A binder for this site on a Pasteurellaceae toxin faces a mixed chemical problem. The surface is mostly helical, and its leucine, isoleucine and phenylalanine side chains lie among glutamates, arginines and lysines. Covering nonpolar groups generally helps association, but taking water away from the charges beside them has a cost. All structures and changes in binding described here were predicted by computation, not measured.

Target sequence: MYKLSAQALRDQEKLFRYSISQFGVQQTESYFADLKHILNLLADFPTMGTSAEYIRGGLRMHTHQSHTIYYRIKADHIFIVRILHNQMNHKRYI

Starting minibinder, 88 residues: SAAARAAMVRRLERRMGRVRRLMRQHEEATEVEENGSGAERRAAQQLKRDIEDRIKRIMQRFLRNERRIRAGEMTEEEDEQEAAEEEQ

This is the structural model for those sequences.
């Protein structure tokens, strides 16, 4: 199971809005279906991502297509901290 | 067409306005969760989950209905009526 931070919810809204405007509905539908699948995979296999300790202690990451998912492993879930476009300076936004 | 794209963008922005209002409610529930204990904390956690689910449904429905509009299976007016009913 995964839970979204307030910032990750905002990241999803911005991504959804941007993606529809730039790439259209069909591509956005596919991307968000893939994103949901990857989030569930990370929840089932929390160690499949890699360490992001260089940004913040205990932080993990997994890059999917154009975005990187930052998360923390909790006792009974993963906590999604951010979902950032790969071209952003991630250290400044975490 | 340019007109159809502009109409789609206007409908999208209305939906995202609703999503942003839900995100504010989610922030408020987070403060209740952080300051509450026992039943208050559990209620806030459930409310946050319900809000997250509602946000996902809004986005998924917009994608589905836009596809139906492009296929001629639904009108823009029908999509707006459906969205108004969901807010009730």
């Amino acid at each position: 199971m995964y839970k979204l931070s307030a910032q990750a919810l905002r990241d999803q809204e911005k991504l959804f809005r941007y993606s529809i405007s730039q790439f259209g509905v069909q591509q956005t539908e596919s991307y968000f279906a893939d994103l949901k699948h990857i989030l569930n995979l990370l929840a089932d296999f929390p160690t499949m991502g890699t360490s992001a300790e260089y940004i913040r202690g205990g932080l993990r990451m997994h890059t999917h297509q154009s975005h990187t998912i930052y998360y923390r492993i909790k006792a009974d879930h993963i906590f999604i901290v951010r979902i950032l476009h790969n071209q952003m300076n991630h250290k400044r936004y975490i | 067409s340019a007109a159809a794209r502009a109409a789609m963008v206007r409908r999208l922005e209305r939906r995202m306005g609703r999503v942003r209002r839900l995100m504010r409610q989610h922030e408020e529930a987070t403060e209740v969760e952080e300051n509450g204990s026992g039943a208050e904390r559990r209620a806030a956690q459930q409310l946050k989950r319900d809000i997250e689910d509602r946000i996902k449904r809004i986005m998924q429905r917009f994608l589905r209905n836009e596809r139906r509009i492009r296929a001629g299976e639904m009108t823009e007016e029908e999509d707006e009526q459906e969205a108004a009913e969901e807010e009730q």

Every swap was made in the binder and compared with the parent, meaning the best design up to that point.

## Trial 1: M23I

M23I, in binder helix 1, was computed to be strongly favorable and became the parent. Met23 had rested against target Leu9, Arg10 and Glu13, whereas isoleucine kept Leu9 and Arg10 and reached Ala6 in place of Glu13. Its shorter, branched side chain may fit better beside the small alanine, with less flexibility to lose on binding. Packing also shifted elsewhere: binder Met59 gained target Glu13, binder Leu12 and Glu13 eased off target Arg17, and binder Leu63 left target Ile20.

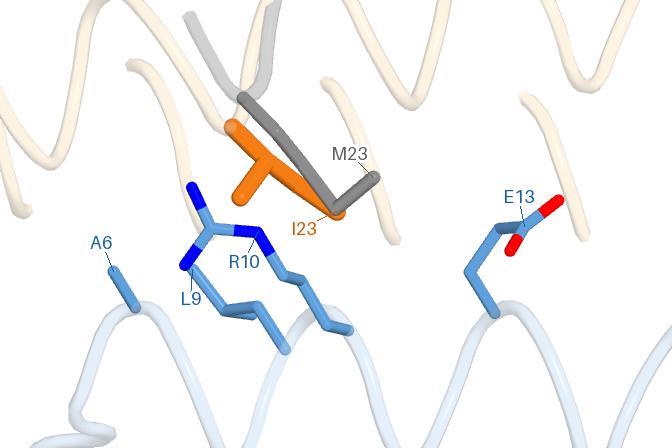
M23I, with the old side chain in gray, the new one in orange, and target Ala6, Leu9, Arg10 and Glu13 in blue. Only one of the repeated predictions is pictured each time, with dashes for its possible hydrogen bonds; the text goes by what most predictions agree on, which may be fewer bonds.

## Trial 2: L63S

The helix 2 swap L63S was computed to be neutral, so the parent stayed. Leucine had touched target Phe16, Val25, Thr28 and Glu29, of which serine retained only Glu29. Binder Leu12 regained target Arg17, while binder Glu52 lost target Leu9. The contacts do not explain why giving up so much packing cost so little.

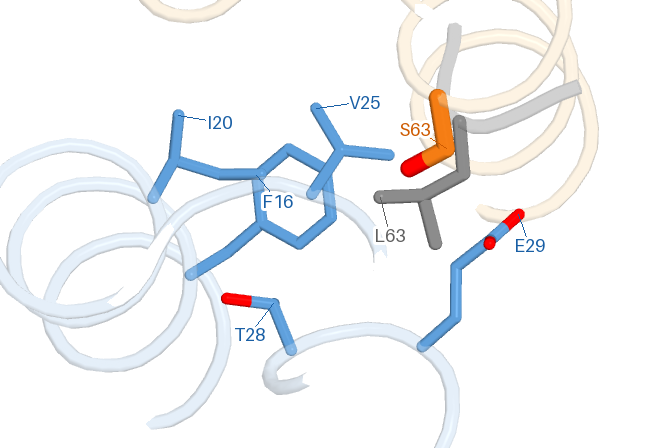
L63S beside target Phe16, Ile20, Val25, Thr28 and Glu29.

## Trial 3: E52Y

E52Y, also in helix 2, was computed to be unfavorable and was dropped. Tyrosine lay against target Leu4 and Leu9, as glutamate had, and added a hydrogen bond to target Tyr2. The bulky ring may have been awkward beside the target's strand, although the contacts show no clear penalty. An extra hydrogen bond was no guarantee of a better design.

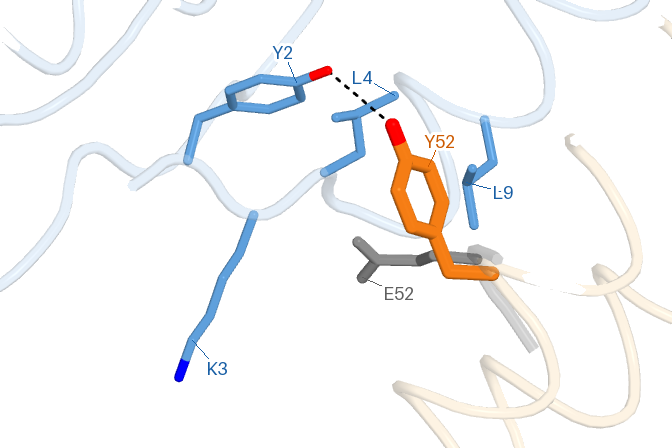
E52Y with target Tyr2, Lys3, Leu4 and Leu9.

## Trial 4: M59W/L63W

Together, the swaps M59W/L63W were computed to be strongly unfavorable. In the parent, Met59 met target Glu13 and Phe16, and Leu63 met Phe16, Val25, Thr28 and Glu29. The variant could not be placed reliably on the target and was discarded. Two large indole rings a turn apart probably crowded this face of helix 2, but neither can be blamed individually.

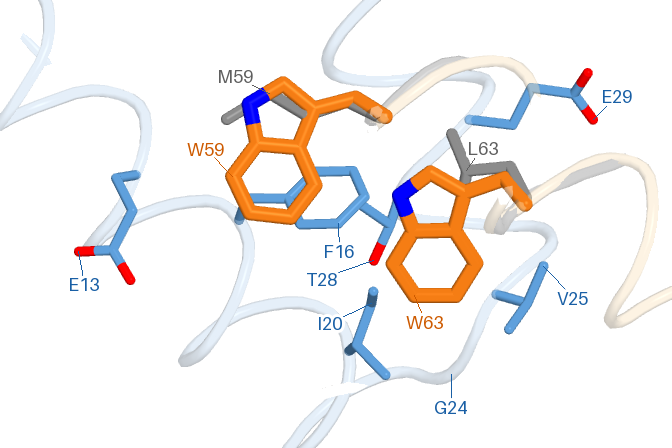
M59W/L63W laid onto the parent's pose, near target Glu13, Phe16, Ile20, Val25, Thr28 and Glu29.

## Trial 5: R49L/K56E

R49L/K56E was computed to be favorable, and both helix 2 swaps joined Ile23 in the parent. Arg49 had lacked a lasting partner, whereas leucine settled against target Met1 and Lys3. Lys56 had only grazed target Tyr2, whereas glutamate lay along target Lys36 and formed a salt bridge with it. Binder His26 and Glu52 also gained hydrogen bonds to the backbone of target Leu4. Nonpolar contact at the target's N-terminus and a complementary charge near its lysine are both plausible causes, and their shares were not separated.

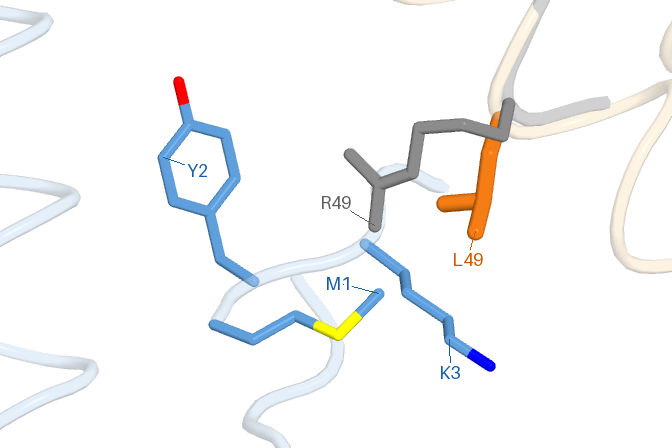
R49L next to target Met1, Tyr2 and Lys3.

## Trial 6: M16N/E56M

The computed outcome of M16N/E56M was unfavorable, leaving the parent in place. Met16, in helix 1, had spanned target Glu13, Phe16 and Arg17. Asparagine hydrogen-bonded to Glu13 and still touched Arg17, but lost the aromatic ring. Met56 gave up the salt bridge and merely brushed target Gln12, Phe32 and Lys36. Elsewhere, binder Leu63 gained target Ile20 and binder Ile23 lost target Ala6. Uncovering the phenylalanine, removing the charge pair, or both could account for the decline.

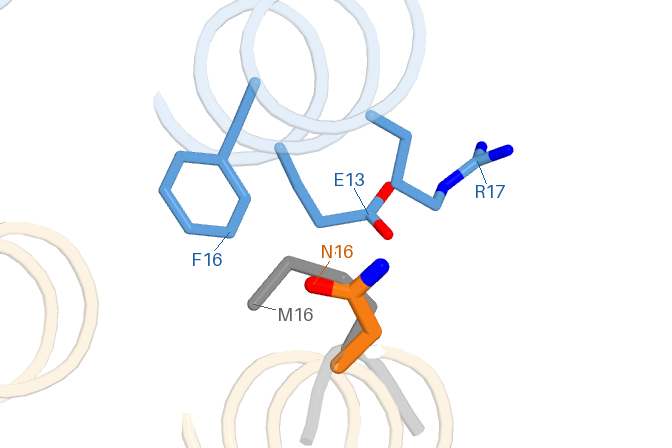
M16N facing target Glu13, Phe16 and Arg17.

## Trial 7: E52M/M59F

E52M/M59F was computed to make little difference and was not kept. Met52 touched target Lys3 and Leu4, but lacked glutamate's hydrogen bond to the Leu4 backbone and its contact with Leu9. Phe59 kept target Glu13 and Phe16 and extended to Gln12 and Phe32, while binder Glu56 lost its packing against target Lys36. A gain at one position may have offset a loss at the other, or both swaps may simply have been tolerated.

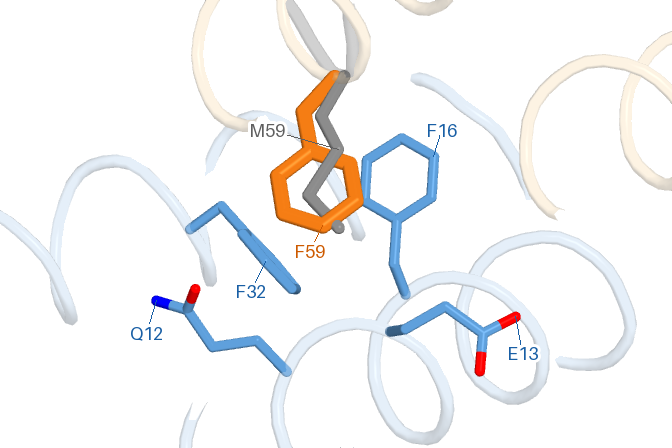
M59F among target Gln12, Glu13, Phe16 and Phe32.

## Trial 8: E13R

Reversing a helix 1 charge with E13R was computed to be neutral, and the parent was retained. Binder Glu13 had formed a salt bridge with target Arg17, while the new arginine found no consistent partner. The bridge apparently contributed little, as is common when water competes for both charges.

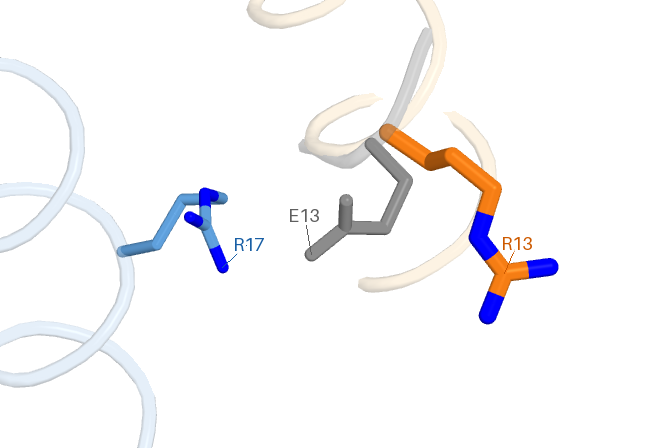
Binder swap E13R near target Arg17.

## Trial 9: M8L/R67I

With M8L/R67I, the computed result was about level with the parent, which stayed. In helix 1, position 8 moved from target Ile20 to Val25. In helix 2, position 67 exchanged a salt bridge to target Glu29 for packing against Val25 and Gln26. The new contacts may have been worth roughly as much as the old.

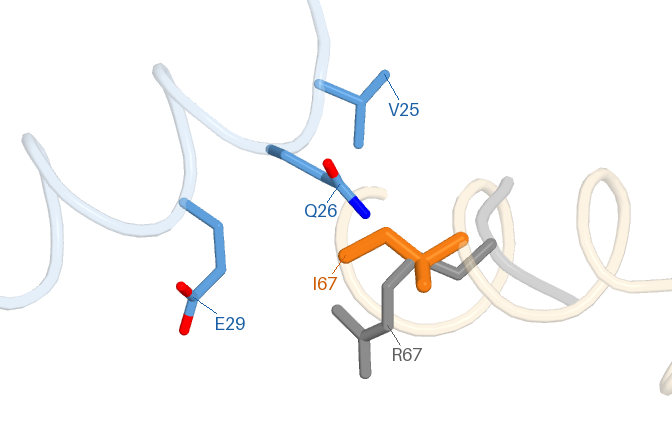
R67I alongside target Val25, Gln26 and Glu29.

## Trial 10: E13D

E13D was computed to be neutral and was not carried forward. Aspartate preserved the negative charge but, being a methylene shorter, made only glancing contact with target Arg17 in place of the salt bridge. Along with E13R, this suggested that the pairing was dispensable.

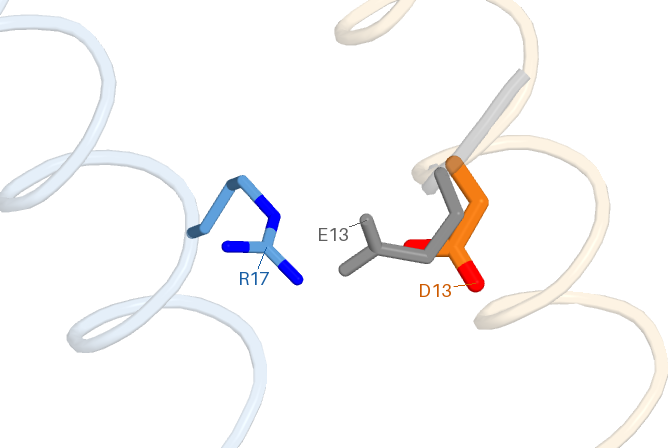
Binder swap E13D with target Arg17.

## Trial 11: R20E

No appreciable change was computed for R20E in helix 1, so Arg20 remained. Arginine had formed a salt bridge with target Glu13 while sitting near the like charge of target Arg17. Glutamate lost that bridge and had target Glu13 as its own like-charged neighbor. Binder Met16 also lost target Glu13, and binder Ile23 lost target Ala6. With both signs nearby, either charge may be a compromise, though that only partly explains the tolerance.

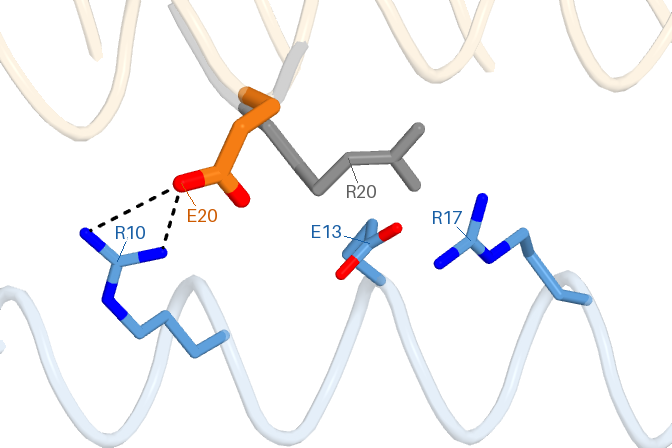
R20E near target Arg10, Glu13 and Arg17.

## Trial 12: R67Y

R67Y was computed to be neither favorable nor unfavorable, and the parent held. Tyrosine lay across target Val25, Gln26 and Glu29 and hydrogen-bonded to Glu29. Ring packing and an uncharged donor may have made up for arginine's salt bridge.

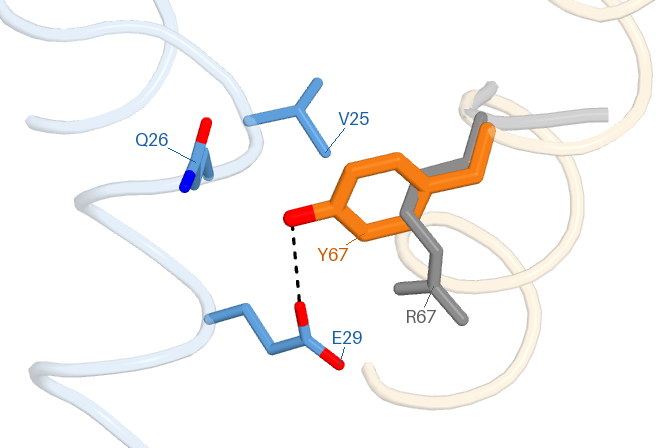
R67Y against target Val25, Gln26 and Glu29.

## Trial 13: E52D/M59E

The pair E52D/M59E was computed to be strongly unfavorable and was set aside. No dependable binding arrangement emerged, so only the parent's contacts offer clues. Shortening Glu52 could have broken its hydrogen bond to the backbone of target Leu4 and reduced packing against Leu4 and Leu9. Glutamate at 59 would put a negative charge against target Phe16 and beside target Glu13, risking both desolvation and repulsion. Either swap could have been responsible.

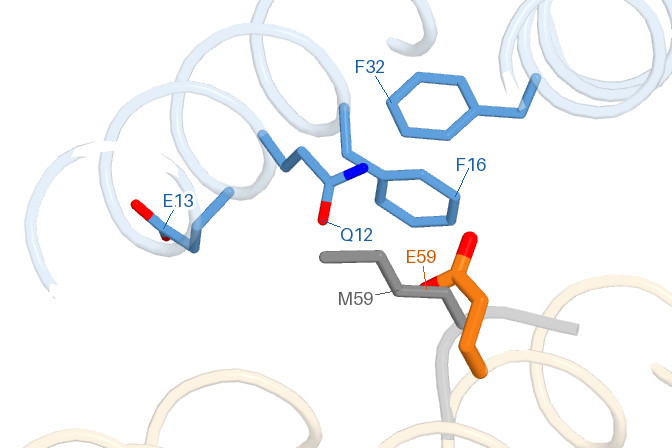
M59E, with the variant laid onto the parent's pose, beside target Gln12, Glu13, Phe16 and Phe32.

## Trial 14: L12E/R67N

For L12E/R67N, the computed effect was strongly unfavorable, and the parent was kept. Leu12, in helix 1, had nestled among target Phe16, Arg17 and Ile20. The variant adopted a different pose, with Glu12 against target Lys36, and Asn67 hydrogen-bonded to the backbone of target Leu4 in place of arginine's bridge to Glu29. Because position 67 had tolerated other swaps, a charge at the largely nonpolar site of Leu12 is the likelier cause, though it was not tested alone.

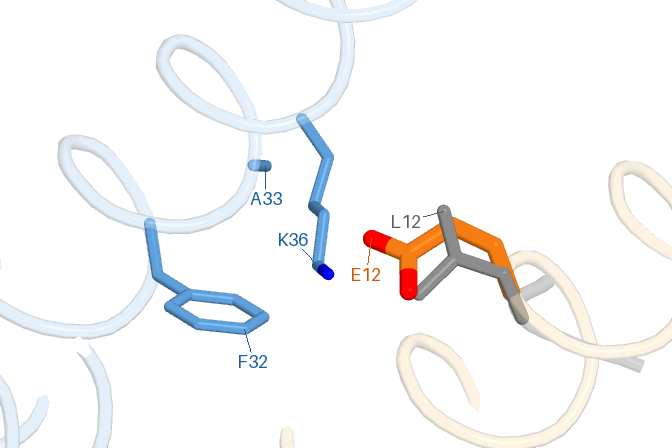
L12E, with the parent binder laid onto the new pose, near target Phe32, Ala33 and Lys36.

## Trial 15: R67H

R67H was computed to be neutral and did not displace the parent. Histidine touched target Val25 and Gln26 and replaced the salt bridge to Glu29 with a hydrogen bond. As with tyrosine, the result suggested that this position did not depend on arginine's charge.

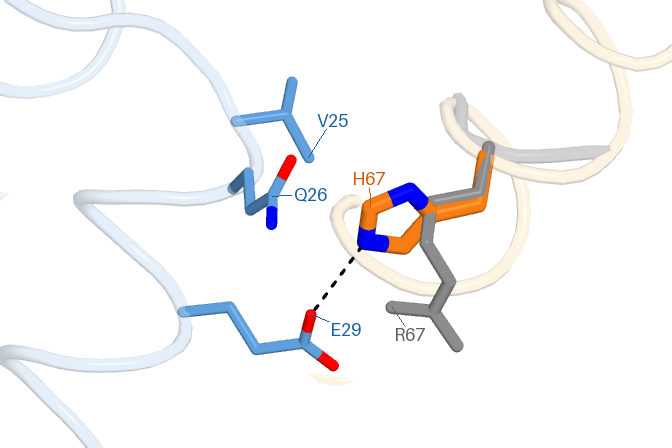
R67H beside target Val25, Gln26 and Glu29.

## Trial 16: M59L

M59L left the computed outcome essentially unchanged, so methionine stayed. Leucine kept target Phe16 and touched Gln12 instead of Glu13, while binder Ile23 lost target Ala6. A similarly sized hydrophobic side chain seemed enough to cover the ring.

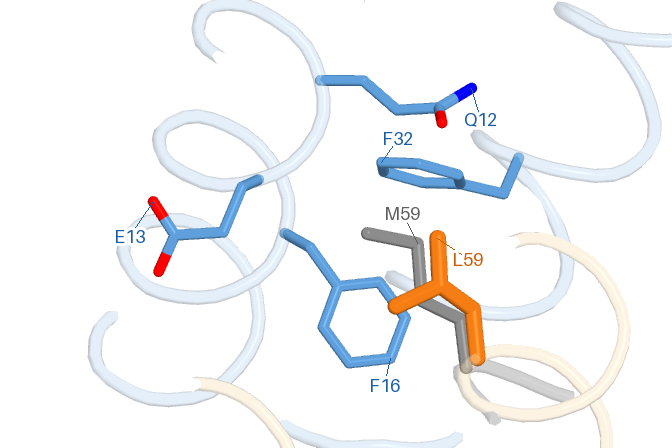
M59L with target Gln12, Glu13, Phe16 and Phe32.

## The overall design

The best design was M23I/R49L/K56E, from trial 5. It was computed to be far more favorable than the start, and its interface was predicted with confidence.

Final sequence: SAAARAAMVRRLERRMGRVRRLIRQHEEATEVEENGSGAERRAAQQLKLDIEDRIERIMQRFLRNERRIRAGEMTEEEDEQEAAEEEQ

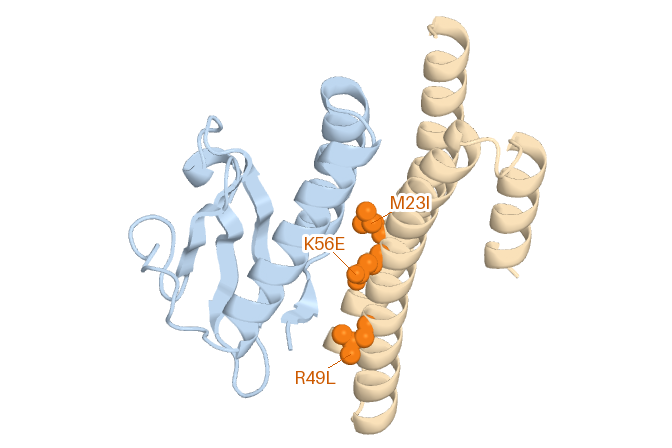
The whole final complex, with the target in pale blue, the binder in pale orange, and the M23I/R49L/K56E side chains as orange spheres.

The predictions favored a binder that covered the target's nonpolar groups with moderately sized hydrophobic side chains. The clearest case was branched Ile23 over target Ala6, Leu9 and Arg10. Binder Leu12, Met16, Met59 and Phe62 surrounded target Phe16, with leucine serving equally well at 59, although Phe62 was never varied. Nonpolar Leu49 near target Met1 and acidic Glu56 opposite target Lys36 were favored as a pair, accompanied by hydrogen bonds from binder His26 and Glu52 to the backbone of target Leu4.

Binder positions 13, 20 and 67 gave up their salt bridges at little predicted cost, and 63 accepted serine, so these offered the most freedom. The predictions argued against tyrosine at 52. On the less specific evidence of paired swaps, they also argued against tryptophans at both 59 and 63, acidic residues at 12 or 59, and a small polar residue at 16 combined with loss of the acid at 56.